User: The target is a tRNA-binding domain-containing protein.

Target sequence: METQTELEKEIGTIEPEMLSLKPEKVKIVEVKVLPVGEKKNLKVNCLVKHPDKEESITISSVSYLRDKAVKTTGLWYNLDKEENIQKGSALAIFLEKTNSKNLKELEGKEVDTELDGNYLCFKAY

Starting minibinder: GARERRAKRELRRLADRRRGDVQLAGAPDAIVLQSLTDAVDAFVEGGETLEELAASVQRLARETDPSKLSPRTRRIMEEFRRLIERELRQ

Folding the sequences together gives this model.
């Protein structure tokens, strides 16, 4: 009977597949501002070097504190009416955490990461 | 309304389950998956409509040669397409 066979299964020895990269400090090697969606809203994409993968990966999200809670959002490129990066935005918080005056200064920075589910994002808190 | 909030919740959940595949995949697959999850983010976070998301995903499918993608990537694309169609019918 199927139930008897099912009850006889034992714990296997096969290791589970890697479902995510480990949260390690990453080095930003390239920063781009790219349009997304039908409205072409701009989002920051960082090409980073992770110690456990030969190929560089892209991180475009950041975790930060807002109202005593961790928020994770995309690095949306939001400007204020004077064409400066909007104060209080996730991008502004990320720049402040990394001691960067602008996006150009992000290149070469080493930044902590954390998992949002199985997605590796920047940790800016 | 309620239908839009449901669609955002469901698409966010799917994107969160699949977003890490962008970082694990090889170059052609990673580009397509990034485009797909970026389109969902534009809907969920960026103020685009469900119809605009559907258009983005349809365009991505037309512009992508499926023979260059892994079976897993093709299944992920189909998961998003099916979910978007389901939510549009609501």
């Amino acid at each position: 009977m199927e139930t008897q066979t099912e009850l006889e299964k034992e714990i296997g020895t096969i290791e589970p597949e890697m479902l995510s990269l480990k949260p390690e400090k990453v080095k930003i090697v390239e920063v781009k501002v790219l349009p997304v969606g039908e409205k072409k809203n701009l989002k920051v994409n960082c090409l980073v070097k992770h110690p456990d993968k030969e190929e560089s990966i892209t991180i475009s999200s950041v975790s930060y504190l807002r109202d005593k809670a961790v928020k994770t959002t995309g690095l949306w490129y939001n400007l204020d009416k004077e064409e400066n990066i909007q104060k209080g935005s996730a991008l502004a918080i990320f720049l402040e955490k990394t001691n960067s005056k602008n996006l150009k200064e992000l290149e070469g920075k080493e930044v902590d990461t954390e998992l949002d589910g199985n997605y590796l994002c920047f940790k800016a808190y | 309304g309620a239908r839009e909030r449901r669609a955002k919740r469901e698409l966010r959940r799917l994107a969160d389950r699949r977003r890490g595949d962008v970082q694990l995949a090889g170059a052609p697959d990673a580009i397509v998956l990034q485009s797909l999850t970026d389109a969902v983010d534009a809907f969920v976070e960026g103020g685009e409509t469900l119809e605009e998301l559907a258009a983005s995903v349809q365009r991505l499918a037309r512009e992508t040669d499926p023979s260059k993608l892994s079976p897993r990537t093709r299944r992920i694309m189909e998961e998003f397409r099916r979910l978007i169609e389901r939510e549009l019918r609501q």

Every structure and binding outcome here comes from prediction, and nothing has been measured.

The first round makes the replacements R19L, Q23L and A42N in the binder. R19 rests on target Y119, and A42 grazes target V36, G37 and W76. Q23 lies against target I57, Y119 and L120, with hydrogen bonds to K53 and the backbone of T58 and L120. What happens?

Reply: The variant is expected to be a weaker binder, so the start remains the parent. L19 keeps target Y119, and N42 meets target V36, W76 and N41, but L23 makes only faint contact. Leucine's side chain cannot hydrogen bond to backbone as glutamine's does, which may explain the decline.

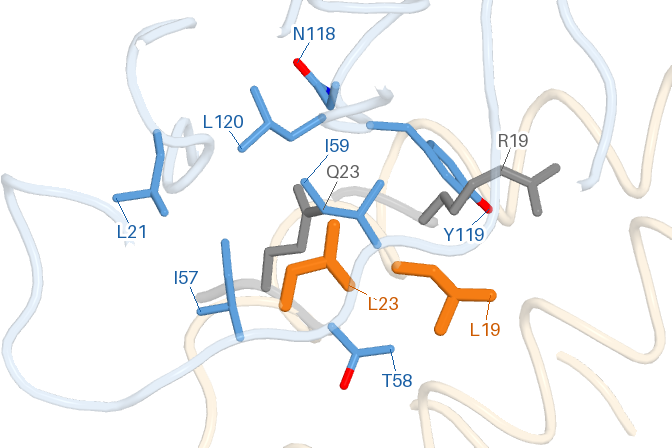
Q23L and R19L near target I57, T58, Y119 and L120, with old side chains gray, new ones orange and target residues blue. The close-ups each come from a single predicted structure, whose polar contacts are dashed; some don't hold up in repeat predictions, and the text doesn't count them.

User: What about Q23E with E48D? Q23 bonds to the target backbone, and E48, in a binder loop, lies along target G37, E38 and K39, hydrogen bonding to the backbone of the latter two.

Reply: Computed binding goes down sharply, and the pair is dropped. No reliable complex emerges, so the new contacts are unknown. Glutamate lacks glutamine's side-chain hydrogen bond donor, and aspartate may be too short to replace E48.

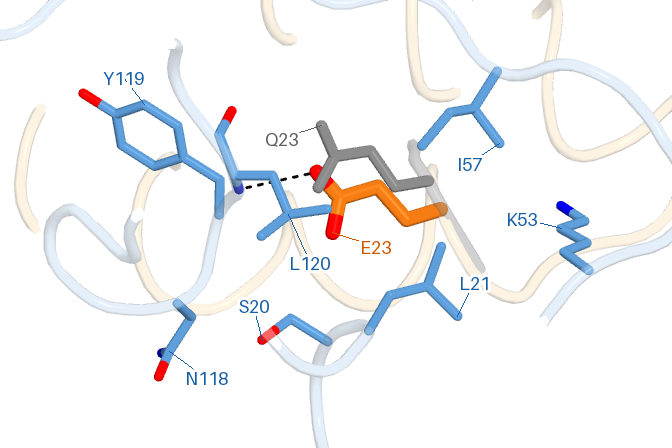
Q23E beside target K53, I57, Y119 and L120.

User: Next come R17T and G20S in the binder's first helix. R17 brushes target N118, and the backbone of G20 hydrogen bonds to it.

Reply: The calculation disfavors them, and the parent stays. T17 has no lasting contact, S20 rests against target N118 without the hydrogen bond, and binder Q23 loses its bond to target T58. A side chain at position 20 may nudge the helix out of place.

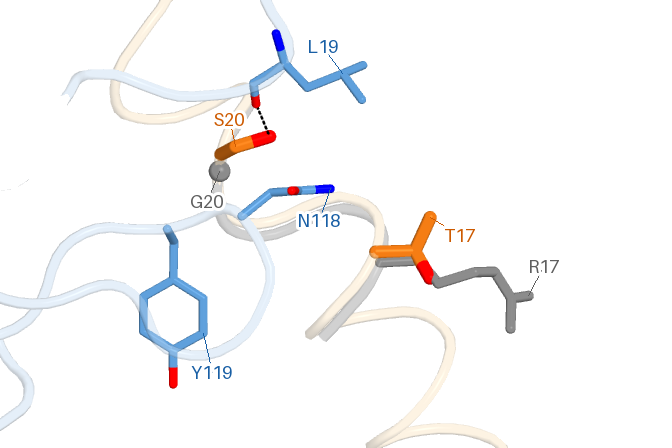
G20S and R17T near target L19, N118 and Y119.

User: And R19P with E45Y? R19 lies on target Y119, while E45 sits against target W76 and hydrogen bonds to it and to the backbone of G74.

Reply: This is predicted to weaken binding greatly and is discarded. The binder's placement becomes uncertain. Proline tends to disrupt a helix, and tyrosine is a poor mimic of a carboxylate, so either could be responsible.

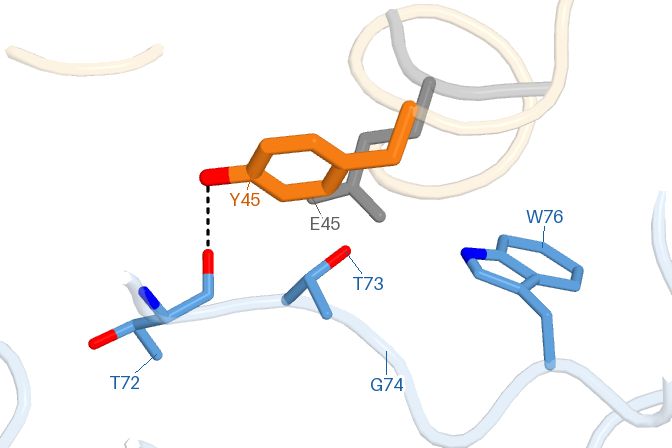
E45Y near target T73, G74 and W76.

User: How do L24I and E48A fare? L24 nestles against target L19, S20 and L21, and E48 holds the target backbone at E38 and K39.

Reply: They are computed to be highly unfavorable, leaving the parent unchanged. There is no dependable structure to inspect. Alanine cannot make E48's side-chain hydrogen bonds, and isoleucine, branched near the backbone, may fit less well than leucine.

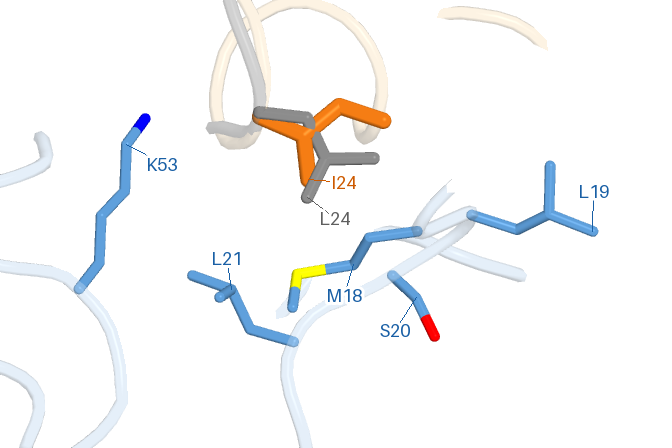
L24I against target L19, S20 and L21.

User: Now G46Q and A55R. The backbone of G46, in the binder loop, hydrogen bonds to target N41, and A55, in the third helix, just reaches target E38.

Reply: The pair is strongly favored by the calculation and becomes the parent. Q46 lies against target N41 and W76, and R55 forms a salt bridge with target E38. Covering more surface and pairing opposite charges could both help, though this round cannot separate them.

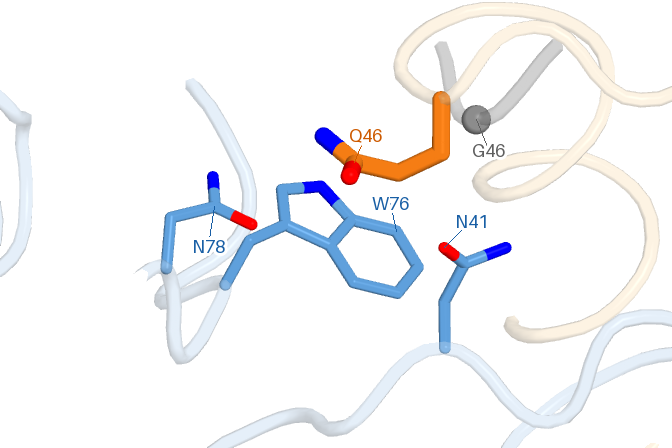
G46Q beside target N41, W76 and N78.

User: What follows from R19P with A42V? R19 leans on target Y119, and A42 lightly touches target V36 and W76.

Reply: A much weaker binder is expected, so neither is kept. V42 does settle against target V36 and W76, but P19 only skims Y119, and binder Q23 and L24 lose contacts with target K53 and S20, respectively. Proline probably distorts the first helix, although valine may share the blame.

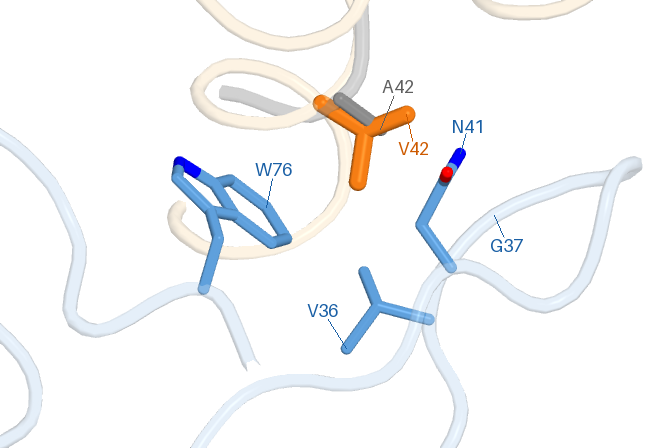
A42V near target V36, G37 and W76.

User: Consider D41T, E45D and E48K. D41 forms a salt bridge with target K43 and touches W76. E45 bonds to target G74 and W76, and E48 to the target backbone at E38 and K39.

Reply: Predicted binding falls steeply, and the parent stands. No trustworthy binding mode is found. Threonine removes a negative charge, aspartate shortens the reach, and lysine brings a positive charge toward target K39, so all are plausible causes.

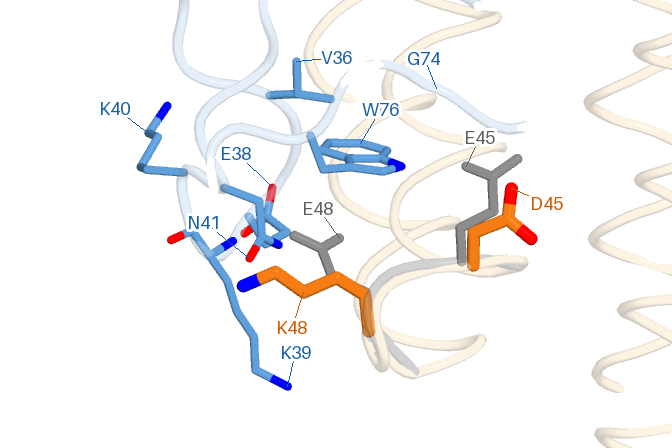
E48K and E45D laid onto the parent's pose, near target E38, K39, G74 and W76.

User: What do R12K, F43L and P66L do? R12 grazes target T72, while F43 and P66 have no persistent target contact.

Reply: Together they are predicted to strengthen binding, and all three enter the parent. None of the new residues holds a steady contact with the target, so the interface does not explain the gain. An effect on the binder's own fold is possible.

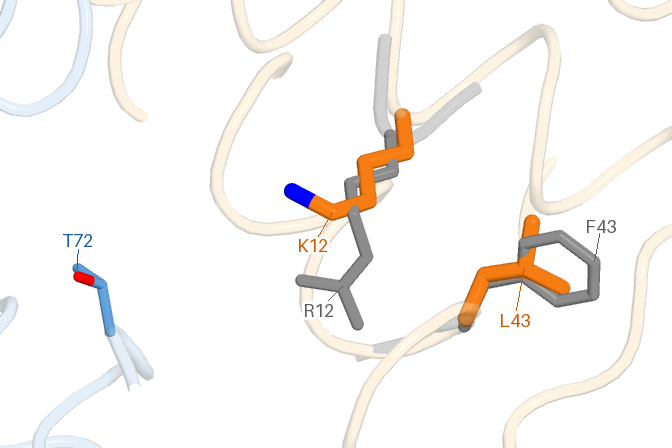
R12K and F43L, shown with target T72.

User: Then Q23V, E45L and E52N? Q23 bonds to the backbone of target T58 and L120, E45 bonds to target G74 and W76, and E52 lies by target E38 and forms a salt bridge with K39.

Reply: The calculation heavily disfavors this set, and it is set aside. The complex is too uncertain to read. Valine and leucine cannot supply the side-chain hydrogen bonds, and asparagine cannot form the salt bridge, which suggests that polar pairing matters here.

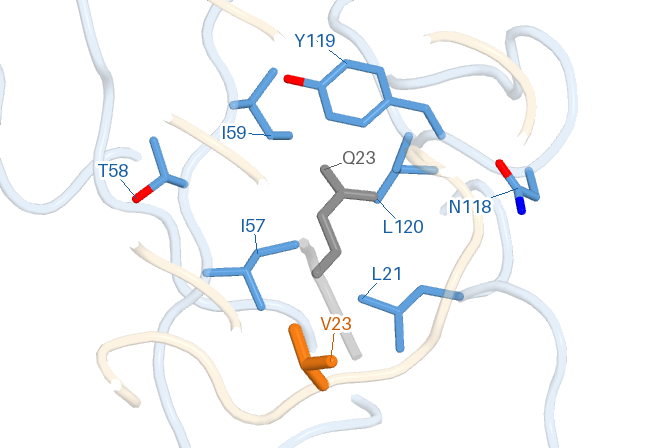
Q23V laid onto the parent's pose, near target I57, T58, Y119 and L120.

User: How about T37I and R55A? T37 has no regular contact with the target, and R55 makes a salt bridge with target E38.

Reply: Computed binding is essentially unchanged, and the parent keeps T37 and R55. I37 stays clear of the target, and A55 touches target E38 without the bridge. That bridge seems dispensable, perhaps because binder R59 also pairs with E38. This hints that Q46 contributed more to the earlier gain, unless T37I masks a loss.

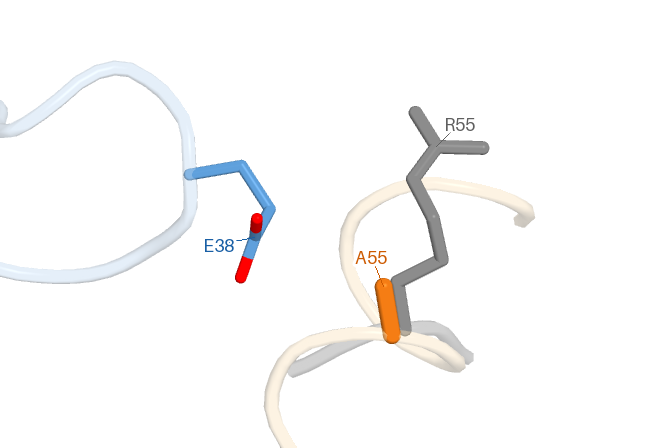
R55A beside target E38.

User: The next round pairs D38V with R59N. Binder D38 rests on target V36 and forms a salt bridge with K43. R59 bridges to target E38 but sits near the like charge of K40.

Reply: These are computed to be very unfavorable and are not carried forward. V38 still touches target V36, and N59 hydrogen bonds to target E38, but both salt bridges are gone. Neutral contacts apparently cannot replace at least one of those charge pairs.

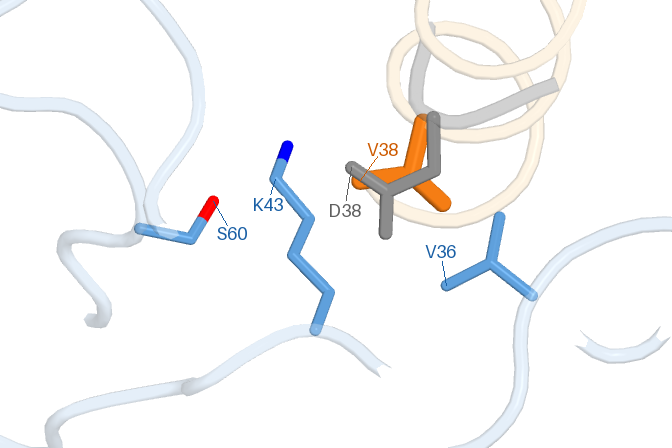
D38V near target V36, K43 and S60.

User: What about A39L and L53F? Binder A39 is in slight contact with target V36, and L53 has no steady partner on the target.

Reply: The calculation shows no clear preference, so the parent is retained. L39 skims target V36 and G37, and F53 remains out of contact. Small gains and losses elsewhere in the interface may cancel.

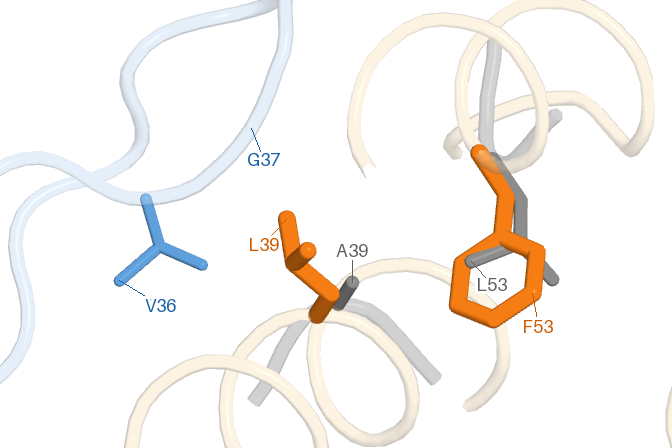
A39L and L53F, shown with target V36 and G37.

User: And A39L with V22A? A39 again just reaches target V36, while V22, in the first helix, makes no lasting target contact.

Reply: This variant is expected to be a stronger binder and takes over as the parent. A22 stays off the target, and L39 only brushes target V36 and G37. Binder D16, Q34 and D38 gain contact with target Y119, T58 and K43, respectively, while some other contacts fade. The effect looks indirect. A39L brought no gain alongside L53F, so alanine's preference for helices may matter, but neither replacement is tested alone.

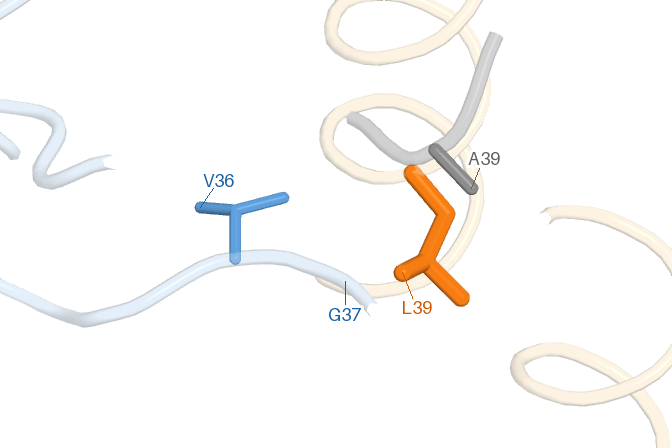
A39L beside target V36 and G37.

User: What happens with E45Y and S56A? E45 lies against target T73 and W76 and bonds to G74 and W76. S56 hydrogen bonds to target E38.

Reply: Computed binding goes down, and the parent holds. Y45 hardly touches target W76, A56 hardly touches target E38, and the hydrogen bonds at both positions vanish. An aromatic ring next to tryptophan does not appear to make up for them.

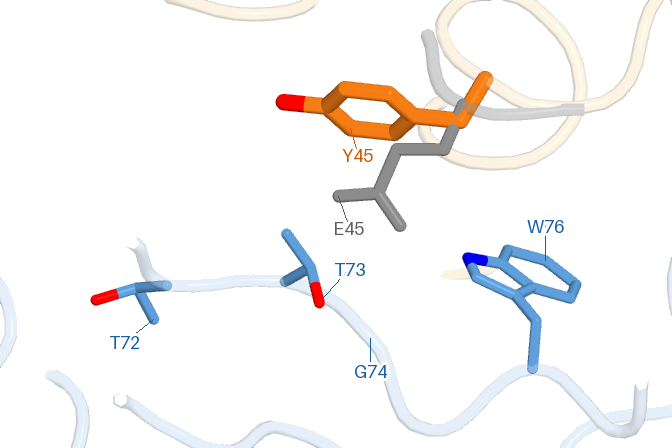
E45Y near target T73, G74 and W76.

User: Now D16L and G20L. D16 touches target Y119 and sits near the like charge of D116, while G20 lightly contacts target N118 and Y119.

Reply: They are predicted to weaken binding severely and are left out. No convincing complex forms in the prediction. L16 would remove the repulsion, but leucine at position 20 may crowd the target, consistent with the decline when serine was there.

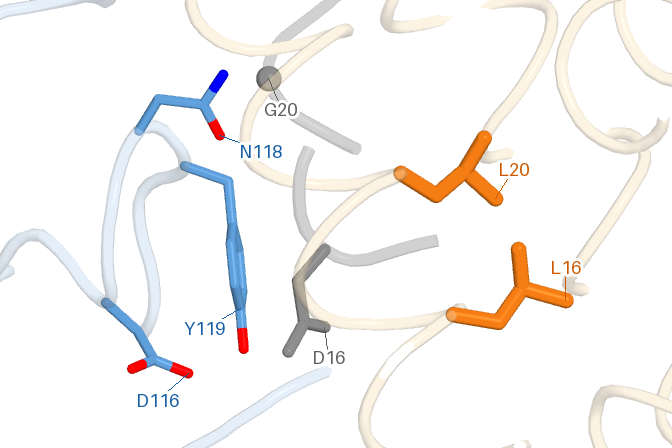
D16L and G20L laid onto the parent's pose, near target D116, N118 and Y119.

User: What of D16K, G20I and E48K? D16 faces target D116, G20 grazes target N118 and Y119, and E48 bonds to the target backbone at E38 and K39.

Reply: The calculation disfavors them by a wide margin, and the parent is kept. K16 gains a salt bridge with target D116, and I20 presses on target S20 and N118. However, K48 loses the backbone bonds and sits near the positive target K39, and binder Q23 and L24 shed contacts. Charge reversal at 48, bulk at 20, or both probably outweigh the new bridge.

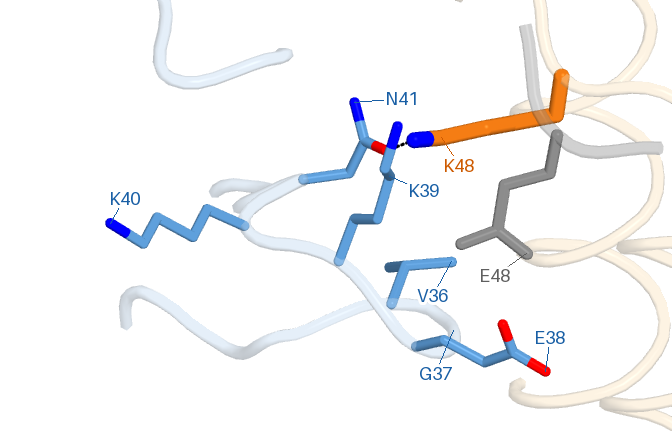
E48K near target G37, E38, K39 and K40.

User: Which design is best overall?

Reply: The current parent, carrying R12K, V22A, A39L, F43L, G46Q, A55R and P66L. It is expected to be a much stronger binder than the start, and its interface is confidently predicted.

Final sequence: GARERRAKRELKRLADRRRGDAQLAGAPDAIVLQSLTDLVDALVEQGETLEELARSVQRLARETDLSKLSPRTRRIMEEFRRLIERELRQ

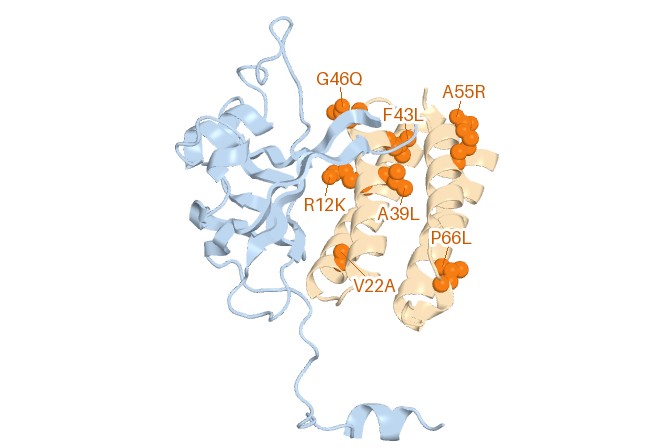
The final complex, with the target pale blue, the binder pale orange and side chains that differ from the start as orange spheres.

User: What does this target want from a binder?

Reply: The predictions favor polar side chains that reach the target's backbone: Q23 at target T58 and L120, E45 at target G74 and W76, and E48 at target E38 and K39. Every variant altering one of them is disfavored, though always alongside other replacements.

They also favor complementary charges, with binder D38 and D41 at target K43, E52 at target K39, and R59 at target E38, where binder S56 adds a hydrogen bond and R55 seems optional. Glutamine at 46 covers target N41 and W76, leucine at 24 fits against target M18 through L21, and R19 rests on target Y119.

The calculations argue against proline at 19, anything larger than glycine at 20, a positive charge at 48, and trading the hydrogen bonding or charged anchors for shorter or hydrophobic side chains.